The target was the DUF6673 family protein from Filifactor alocis.

Target sequence: MAQFKRRNNVLDLDFDGVLFTVDPTKKEFLNAVNNFRKKAVEMQDLSDSEDFAKSFESALKGLVGCIDEMLGENAAKKIFGDSEINLFDCLDVIEYVMNSLQEFNAEKSKKYNIARVAR

Starting minibinder sequence: NEEDEESEEEELAEKLKDYLIEKGDKIVEELEDSDDEEKKELVKAYKKAKKNPSKSIAVYLRLYLLLTFLAIRAV

Folding the sequences together gives this model.
Amino acid sequence: MAQFKRRNNVLDLDFDGVLFTVDPTKKEFLNAVNNFRKKAVEMQDLSDSEDFAKSFESALKGLVGCIDEMLGENAAKKIFGDSEINLFDCLDVIEYVMNSLQEFNAEKSKKYNIARVAR
Amino acid sequence: NEEDEESEEEELAEKLKDYLIEKGDKIVEELEDSDDEEKKELVKAYKKAKKNPSKSIAVYLRLYLLLTFLAIRAV
């Protein structure tokens, strides 16, 4: 019983030694995910002839903002340090967070199903 | 150097498009059989963009980000 509670609502993330602990049920995190969705929807109105440099810069700013909203202020700078922030690294961070969330939610469902079976 | 910058941008665009397509295909596998109208529309838009690859990375990034968000929301 106690072991499960210690892992409840905690998402532990490790970016090459830079550690974050996130509660995916917190208002701030849920707002960040919703803002991520809103920004993606707003970007659907962009023309397919948009300049590459502008698209790249906009995407980079958007992903950095998303990382900071999900993981905390300046999270992207903490993860990347003095390194130049590039779009691929931001996408990898987002994927890592999203995969971790999916695994977290799947483990909750699995624990619930196991408890149900054990009755 | 302007020419170096254009060549780097073109290489980055190609790599990013390939990256987004690879990731988008995996997410589509998870969402393709969904009854959710929003997921269905995004899968359809993603497949349309993939058939007509655009120089605009923003299209692929928008679709990838939306697909990623909906994959999380599905749980």

All target–binder complexes described here were modeled, so both the structures and the binding outcomes are predictions rather than measurements.

The first variant changed the binder's F to Y at position 69, and predicted affinity increased. This residue, on helix 3, lay against target V33, F36 and R37 both before and after the mutation. Tyrosine keeps the aromatic ring and adds a hydroxyl, which may suit a site where hydrophobic side chains meet a charged one, although no new contact accounted for the gain. The variant became the parent.

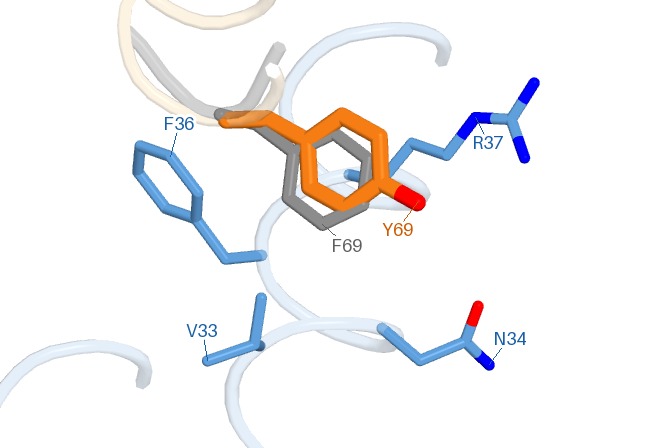
F to Y at binder position 69, with the old side chain in gray, the new one in orange, and target V33, N34, F36 and R37 in blue. These views use one predicted model apiece and draw its polar contacts as dashes; a bond that most other predictions lack is treated as absent in the text.

Two mutations on helix 1, K to E at position 15 and I to A at position 27, produced a large decrease in predicted affinity. Binder E15 rested on target F88, which the lysine had only grazed, and binder L61 gained contact with target L91. However, the short alanine lost the isoleucine's contact with target M98. Either the lost hydrophobic packing or the charge reversal could have been responsible, and neither mutation was kept.

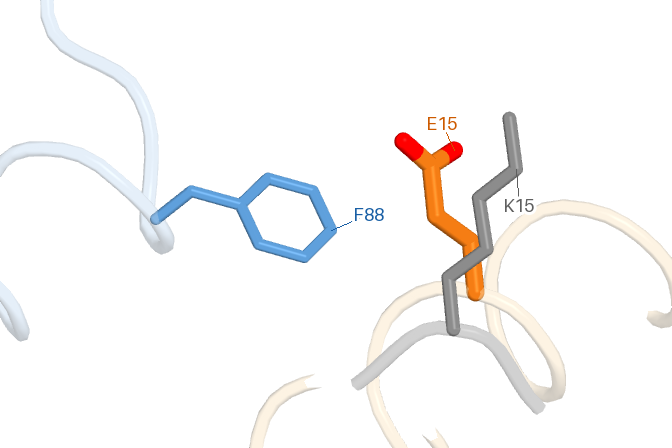
K to E at binder position 15, beside target F88.

The next variant combined A to E at position 58, Y to D at position 64 and A to V at position 71. It underperformed the parent by a wide margin in silico, and no reliable binding arrangement emerged. In the parent, these helix 3 residues had touched target L46 and S47, L91, and M98, respectively. Replacing an aromatic ring with a carboxylate next to a leucine was a plausible cost, but the three effects could not be separated.

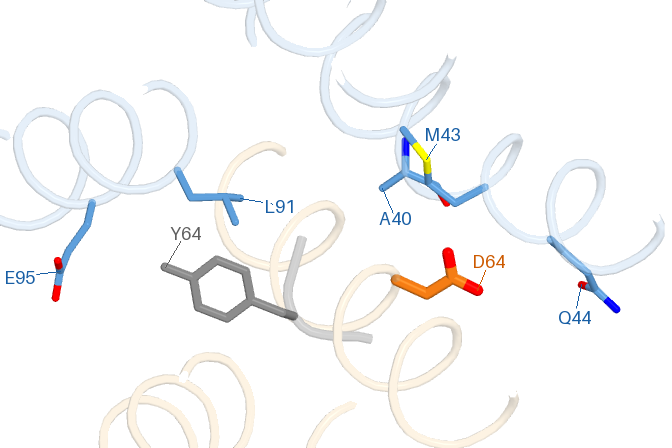
Y to D at binder position 64, with the variant laid onto the parent's pose near target M43, L91 and E95.

Changing L to A at position 66 alone was expected to reduce affinity greatly. The leucine, on helix 3, had covered target A40, whereas the alanine touched target R37 instead. A small target residue leaves room for a larger partner, and a single methyl group probably could not fill that space. L66 stayed in the binder.

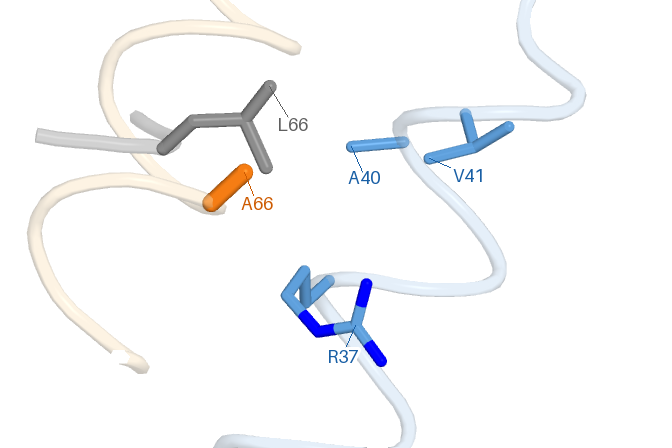
L to A at binder position 66, near target R37, A40 and V41.

With L to E at position 66 and T to N at position 68, predicted affinity decreased. Binder E66 formed a salt bridge with target R37 but gave up the contact with A40. Binder N68 still touched target M98 but no longer F36, while binder V75 gained contact with target N105. An exposed ion pair competes with water, and this one apparently did not repay the lost nonpolar packing. The parent was retained.

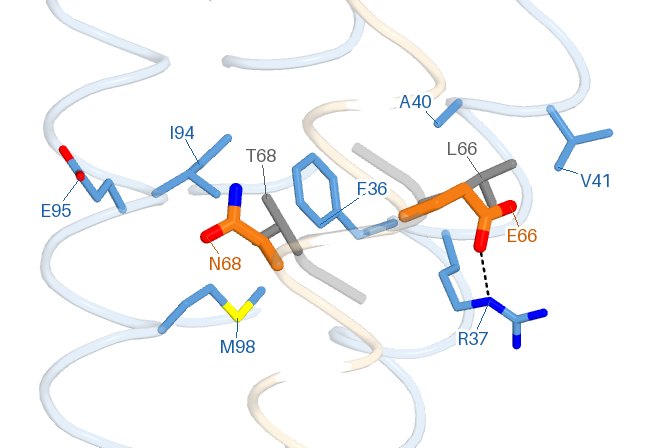
L to E at binder position 66 and T to N at position 68, with target F36, R37, A40 and M98.

A variant carrying L to R at position 16 and L to M at position 66 underperformed severely in silico, leaving its placement on the target uncertain. Binder L16, on helix 1, had nestled among target F56, L87 and F88. Burying a charge in such a hydrophobic cluster is costly, so the arginine seemed a likelier cause than the conservative methionine opposite target A40, though neither was tested alone.

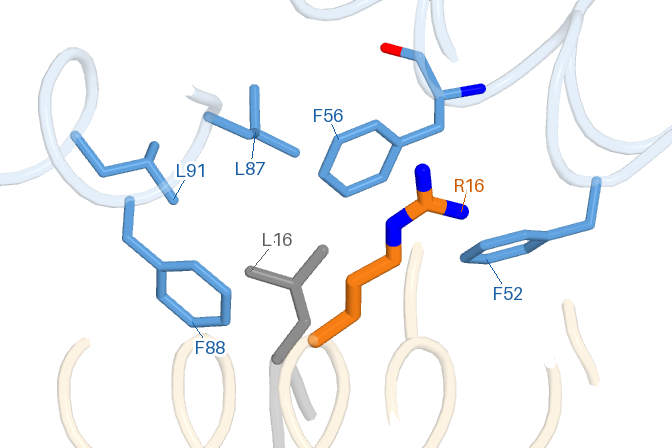
L to R at binder position 16, with the variant laid onto the parent's pose among target F56, L87 and F88.

Tested by itself, A to E at position 58 decreased predicted affinity. The alanine had fitted against target L46 and S47, but the glutamate found no stable partner and the binder shifted. Binder K23 lost its packing against target E95, as did binder L65 against target A40. The site appeared to need a small side chain. This loss was milder than that of the earlier triple mutant, implying that the mutations at 64 or 71 had added to the damage there.

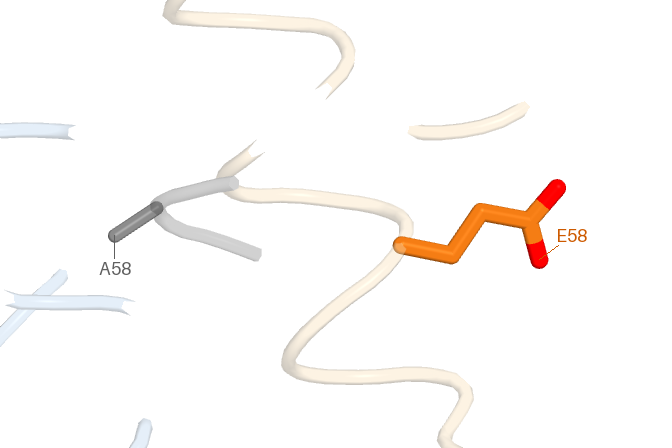
A to E at binder position 58, with the parent laid onto the variant's pose and no target residue close enough to draw.

Pairing T to L at position 68 with R to L at position 73 was expected to enhance affinity. Binder T68 had touched target F36 and M98, whereas L68 lay along target E95, whose side chain offers nonpolar carbons below its charged tip. Position 73 had no persistent target contact in either form, and the backbone of binder I72 gained a hydrogen bond to target N105. Leucine favors helices more than threonine does, which may have helped, but the credit belonged to the pair. Both mutations were carried forward.

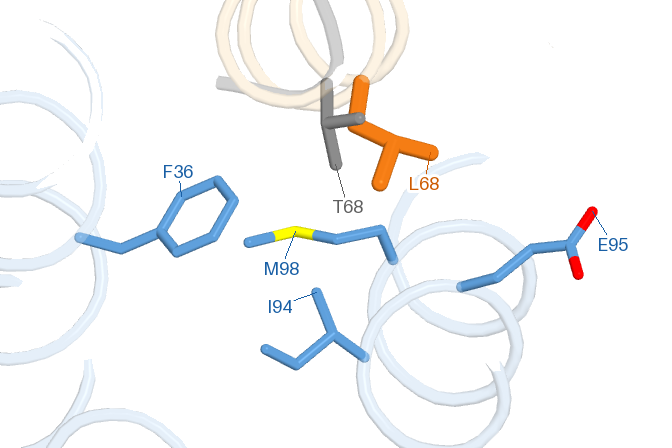
T to L at binder position 68, with target F36, I94, E95 and M98.

Three mutations followed: V to A at position 28, R to M at position 62 and I to G at position 72. Together they outperformed the parent in silico. Binder R62 had touched only target Q44, while M62 spread across A40, V41 and Q44, and binder L66 also reached target V41. Binder G72 gave up the isoleucine's packing on target M98 and L101 but kept the backbone hydrogen bond to N105. Position 28 made no lasting target contact. The flexible, nonpolar methionine offered a plausible explanation, although it was not isolated. This variant became the parent.

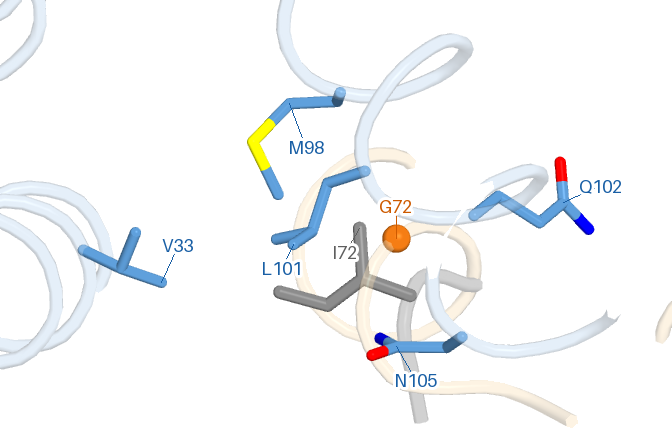
I to G at binder position 72, near target M98, L101, Q102 and N105.

Predicted affinity decreased with K to L at position 15 and Y to H at position 19. Binder Y19, on helix 1, had packed against target F88 and L91 while hydrogen-bonding to the side chain and backbone of D92. Histidine kept only the F88 contact, probably because it lacks tyrosine's reach. Binder L15 merely brushed target F88, and a new contact between binder L68 and target I94 did not make up the difference. The parent stood.

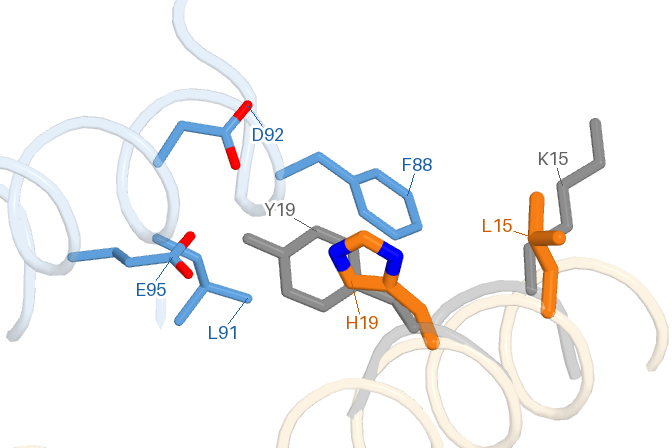
Y to H at binder position 19 and K to L at position 15, with target F88, L91, D92 and E95.

The combination of A to Q at position 58 and L to F at position 65 was expected to reduce affinity sharply. Binder L65 had occupied a pocket formed by target F36, A40, M43 and L63. In the variant, the binder sat differently and neither new residue held a contact with the target. A rigid ring may have been too bulky for the pocket, and glutamine, like glutamate before it, may have crowded position 58. Both mutations were dropped.

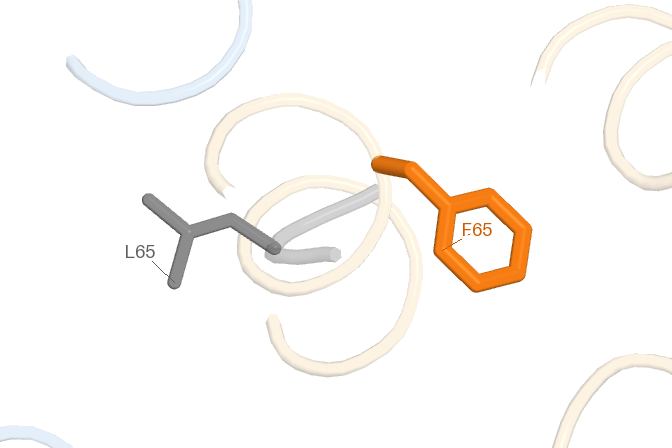
L to F at binder position 65, with the parent laid onto the variant's pose and no target residue close enough to draw.

The single mutation L to K at position 65 caused a large fall in predicted affinity, and the complex could not be modeled with confidence. Lysine would bring a charge into the pocket of target F36, A40, M43 and L63, none of which can neutralize it. Together with the preceding variant, this suggested that the site demanded both nonpolar character and a leucine-like shape.

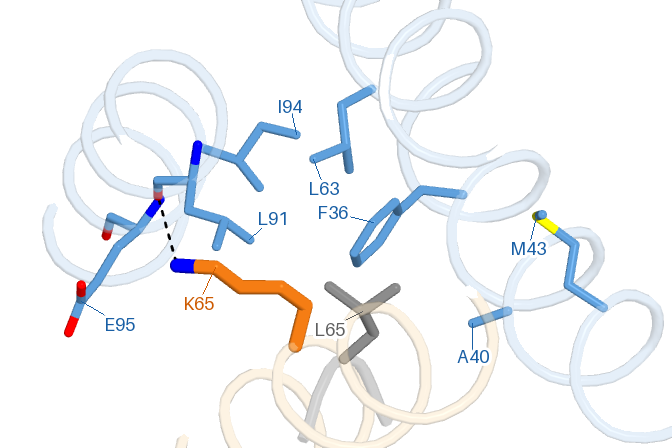
L to K at binder position 65, with target F36, A40, M43 and L63.

Exchanging V for I at position 75 left predicted affinity essentially unchanged. The valine, at the binder's C-terminus, had only skimmed target S109, and the isoleucine had no regular partner. A salt bridge between binder E38 and target R37 also disappeared without evident cost. Both sites seemed peripheral, and the mutation was not adopted.

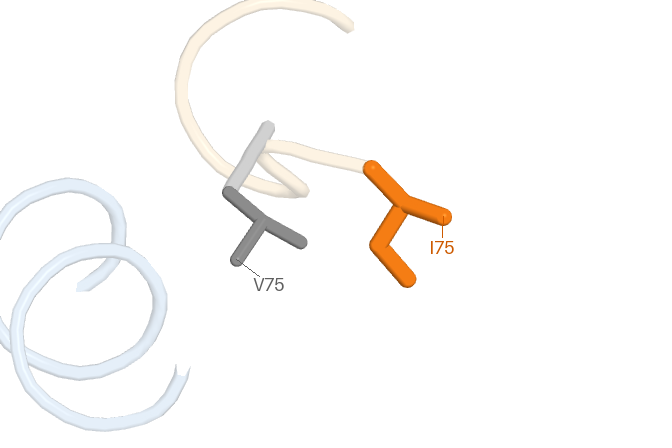
V to I at binder position 75, with the parent laid onto the variant's pose and no target residue close enough to draw.

A variant with E to Q at position 9 performed about as well as the parent in silico. Both side chains, near the start of helix 1, leaned on target F52. Their similar shapes suggested that this contact depended on the carbon chain rather than the charge. The binder kept E9.

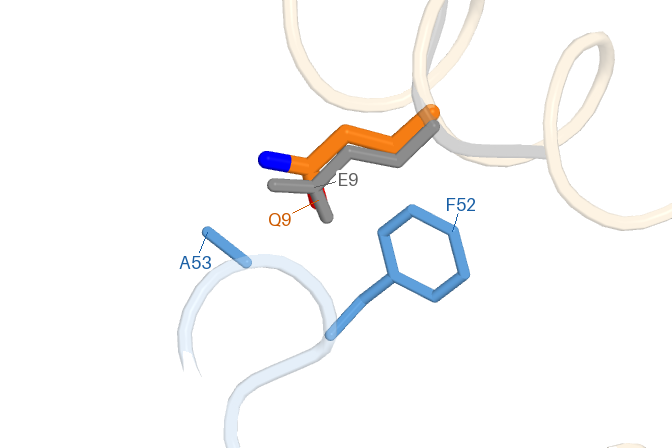
E to Q at binder position 9, beside target F52 and A53.

Mutating A to V at position 13 and L to Q at position 61 was expected to reduce affinity. Binder V13 still touched target F52, but Q61 lost the leucine's contact with target M43 and only approached S47, with the binder in a different orientation. A polar amide is a poor match for methionine, though the branched valine may also have disturbed the fit. The variant was set aside.

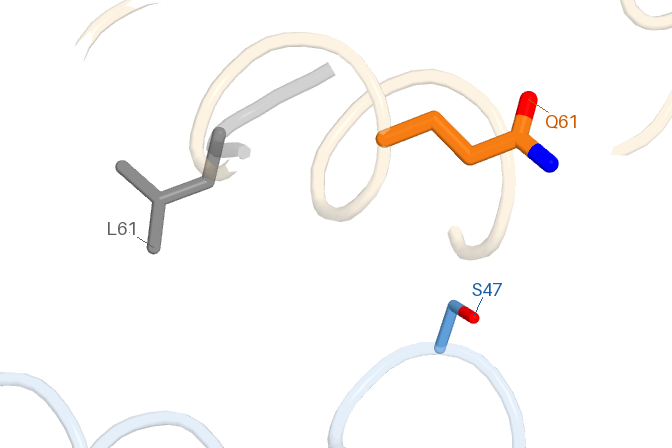
L to Q at binder position 61, with the parent laid onto the variant's pose near target S47.

The next variant carried L to I at position 12, L to F at position 20 and M to F at position 62, and it greatly underperformed in silico. Binder L12 had bridged target F52, F56 and F88, but I12 reached only F52. Binder F62 traded target A40 for M43 while keeping V41 and Q44, and binder L66 lost target V41. Firmer packing of binder F20 on target L91 and of binder L68 on target I94 did not compensate. All three mutations were hydrophobic, so shape was the likely problem, and none was kept.

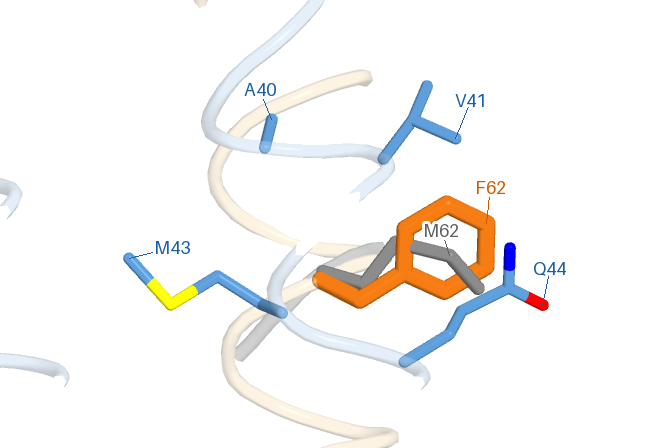
M to F at binder position 62, with target A40, V41, M43 and Q44.

With Y to A at position 19 and A to H at position 71, predicted affinity decreased steeply and no dependable pose was found. Alanine removed the ring that had covered target F88 and L91 and the hydroxyl available to D92. Histidine added bulk where the backbone of binder A71 had hydrogen-bonded to target Q102. Either could have hurt, although the result agreed with the earlier loss when Y19 was replaced.

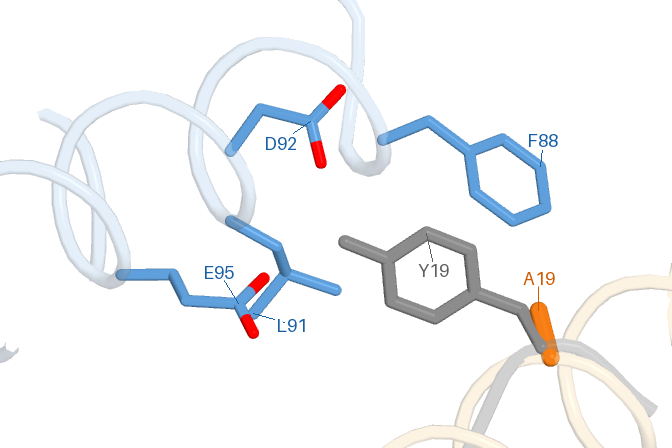
Y to A at binder position 19, with target F88, L91, D92 and E95.

Predicted affinity increased with K to R at position 15 and E to R at position 30. Binder R15 kept the contact with target F88, and its flat, cationic guanidinium is generally a good partner for an aromatic ring. Binder R30 gave up the glutamate's hydrogen bond to target Q102 and only grazed N99, and binder A71 also lost its backbone bond to target Q102. The contacts therefore did not clearly explain the gain. Both arginines passed into the new parent.

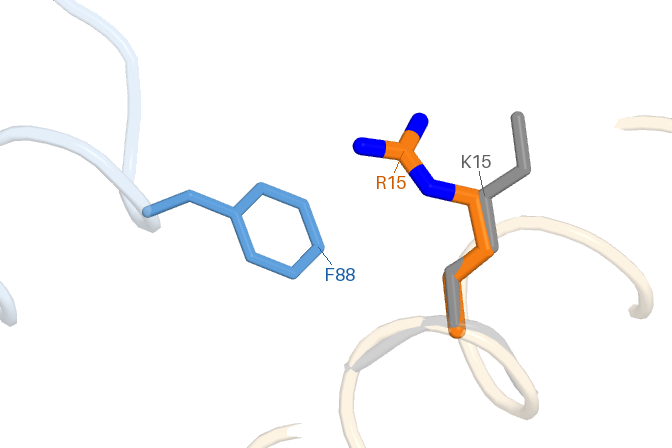
K to R at binder position 15, beside target F88.

Changing A to S at position 74 made no appreciable difference to predicted affinity. The alanine, just beyond helix 3, had lightly touched target Q102 and N105, and the serine formed a backbone hydrogen bond to N105. Such an exposed bond may do little more than replace one to water, and the parent was retained.

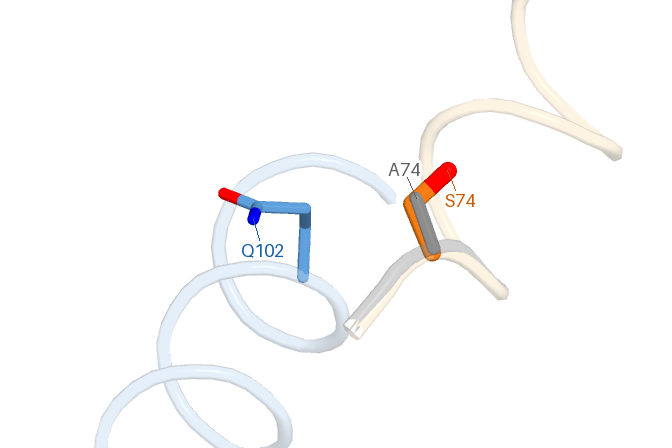
A to S at binder position 74, near target Q102.

The best design overall carried R15, A28, R30, M62, L68, Y69, G72 and L73. It far outperformed the starting binder in silico, and its interface was modeled with confidence.

Final sequence: NEEDEESEEEELAERLKDYLIEKGDKIAERLEDSDDEEKKELVKAYKKAKKNPSKSIAVYLMLYLLLLYLAGLAV

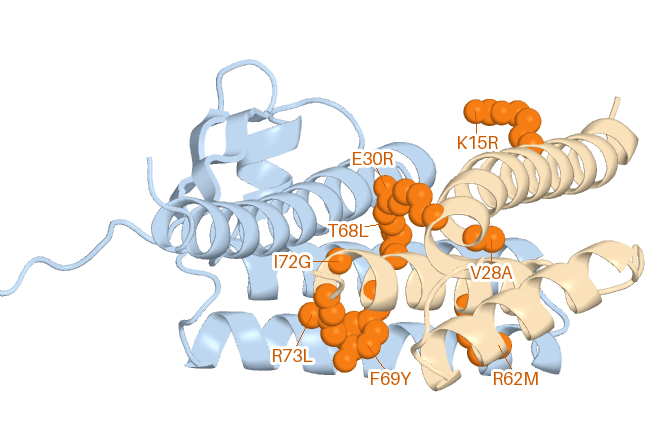
The final complex, with the target in pale blue, the binder in pale orange, and side chains that differ from the start as orange spheres.

The predictions favored a binder that laid well-fitted nonpolar side chains from helices 1 and 3 against the target's helices. On helix 1, they favored leucines at 12 and 16 for the cluster of target F52, F56, L87 and F88, and tyrosine at 19 to cover target F88 and L91 while bonding to D92. Binder R15 lay on target F88, and binder K23 paired with target E95.

On helix 3, the preferred arrangement had a small alanine at 58, leucine at 61 against target M43, and a flexible methionine at 62 over target A40, V41 and Q44. It placed tyrosine at 64 against target L91, leucine at 65 in the F36 pocket, leucine at 66 over A40, leucine at 68 along E95, and tyrosine at 69 against V33, F36 and R37. The backbone of binder G72 bonded to target Q102 and N105. The evidence was firmest at binder positions 58, 65, 66 and 69, where mutations were tested singly.

The predictions disfavored charges in the hydrophobic sites, longer side chains at 58, shorter ones at 19 and 66, and hydrophobic replacements that disrupted the existing fit. Conservative mutations at the edges, at binder positions 9, 74 and 75, were expected to leave affinity about where it was.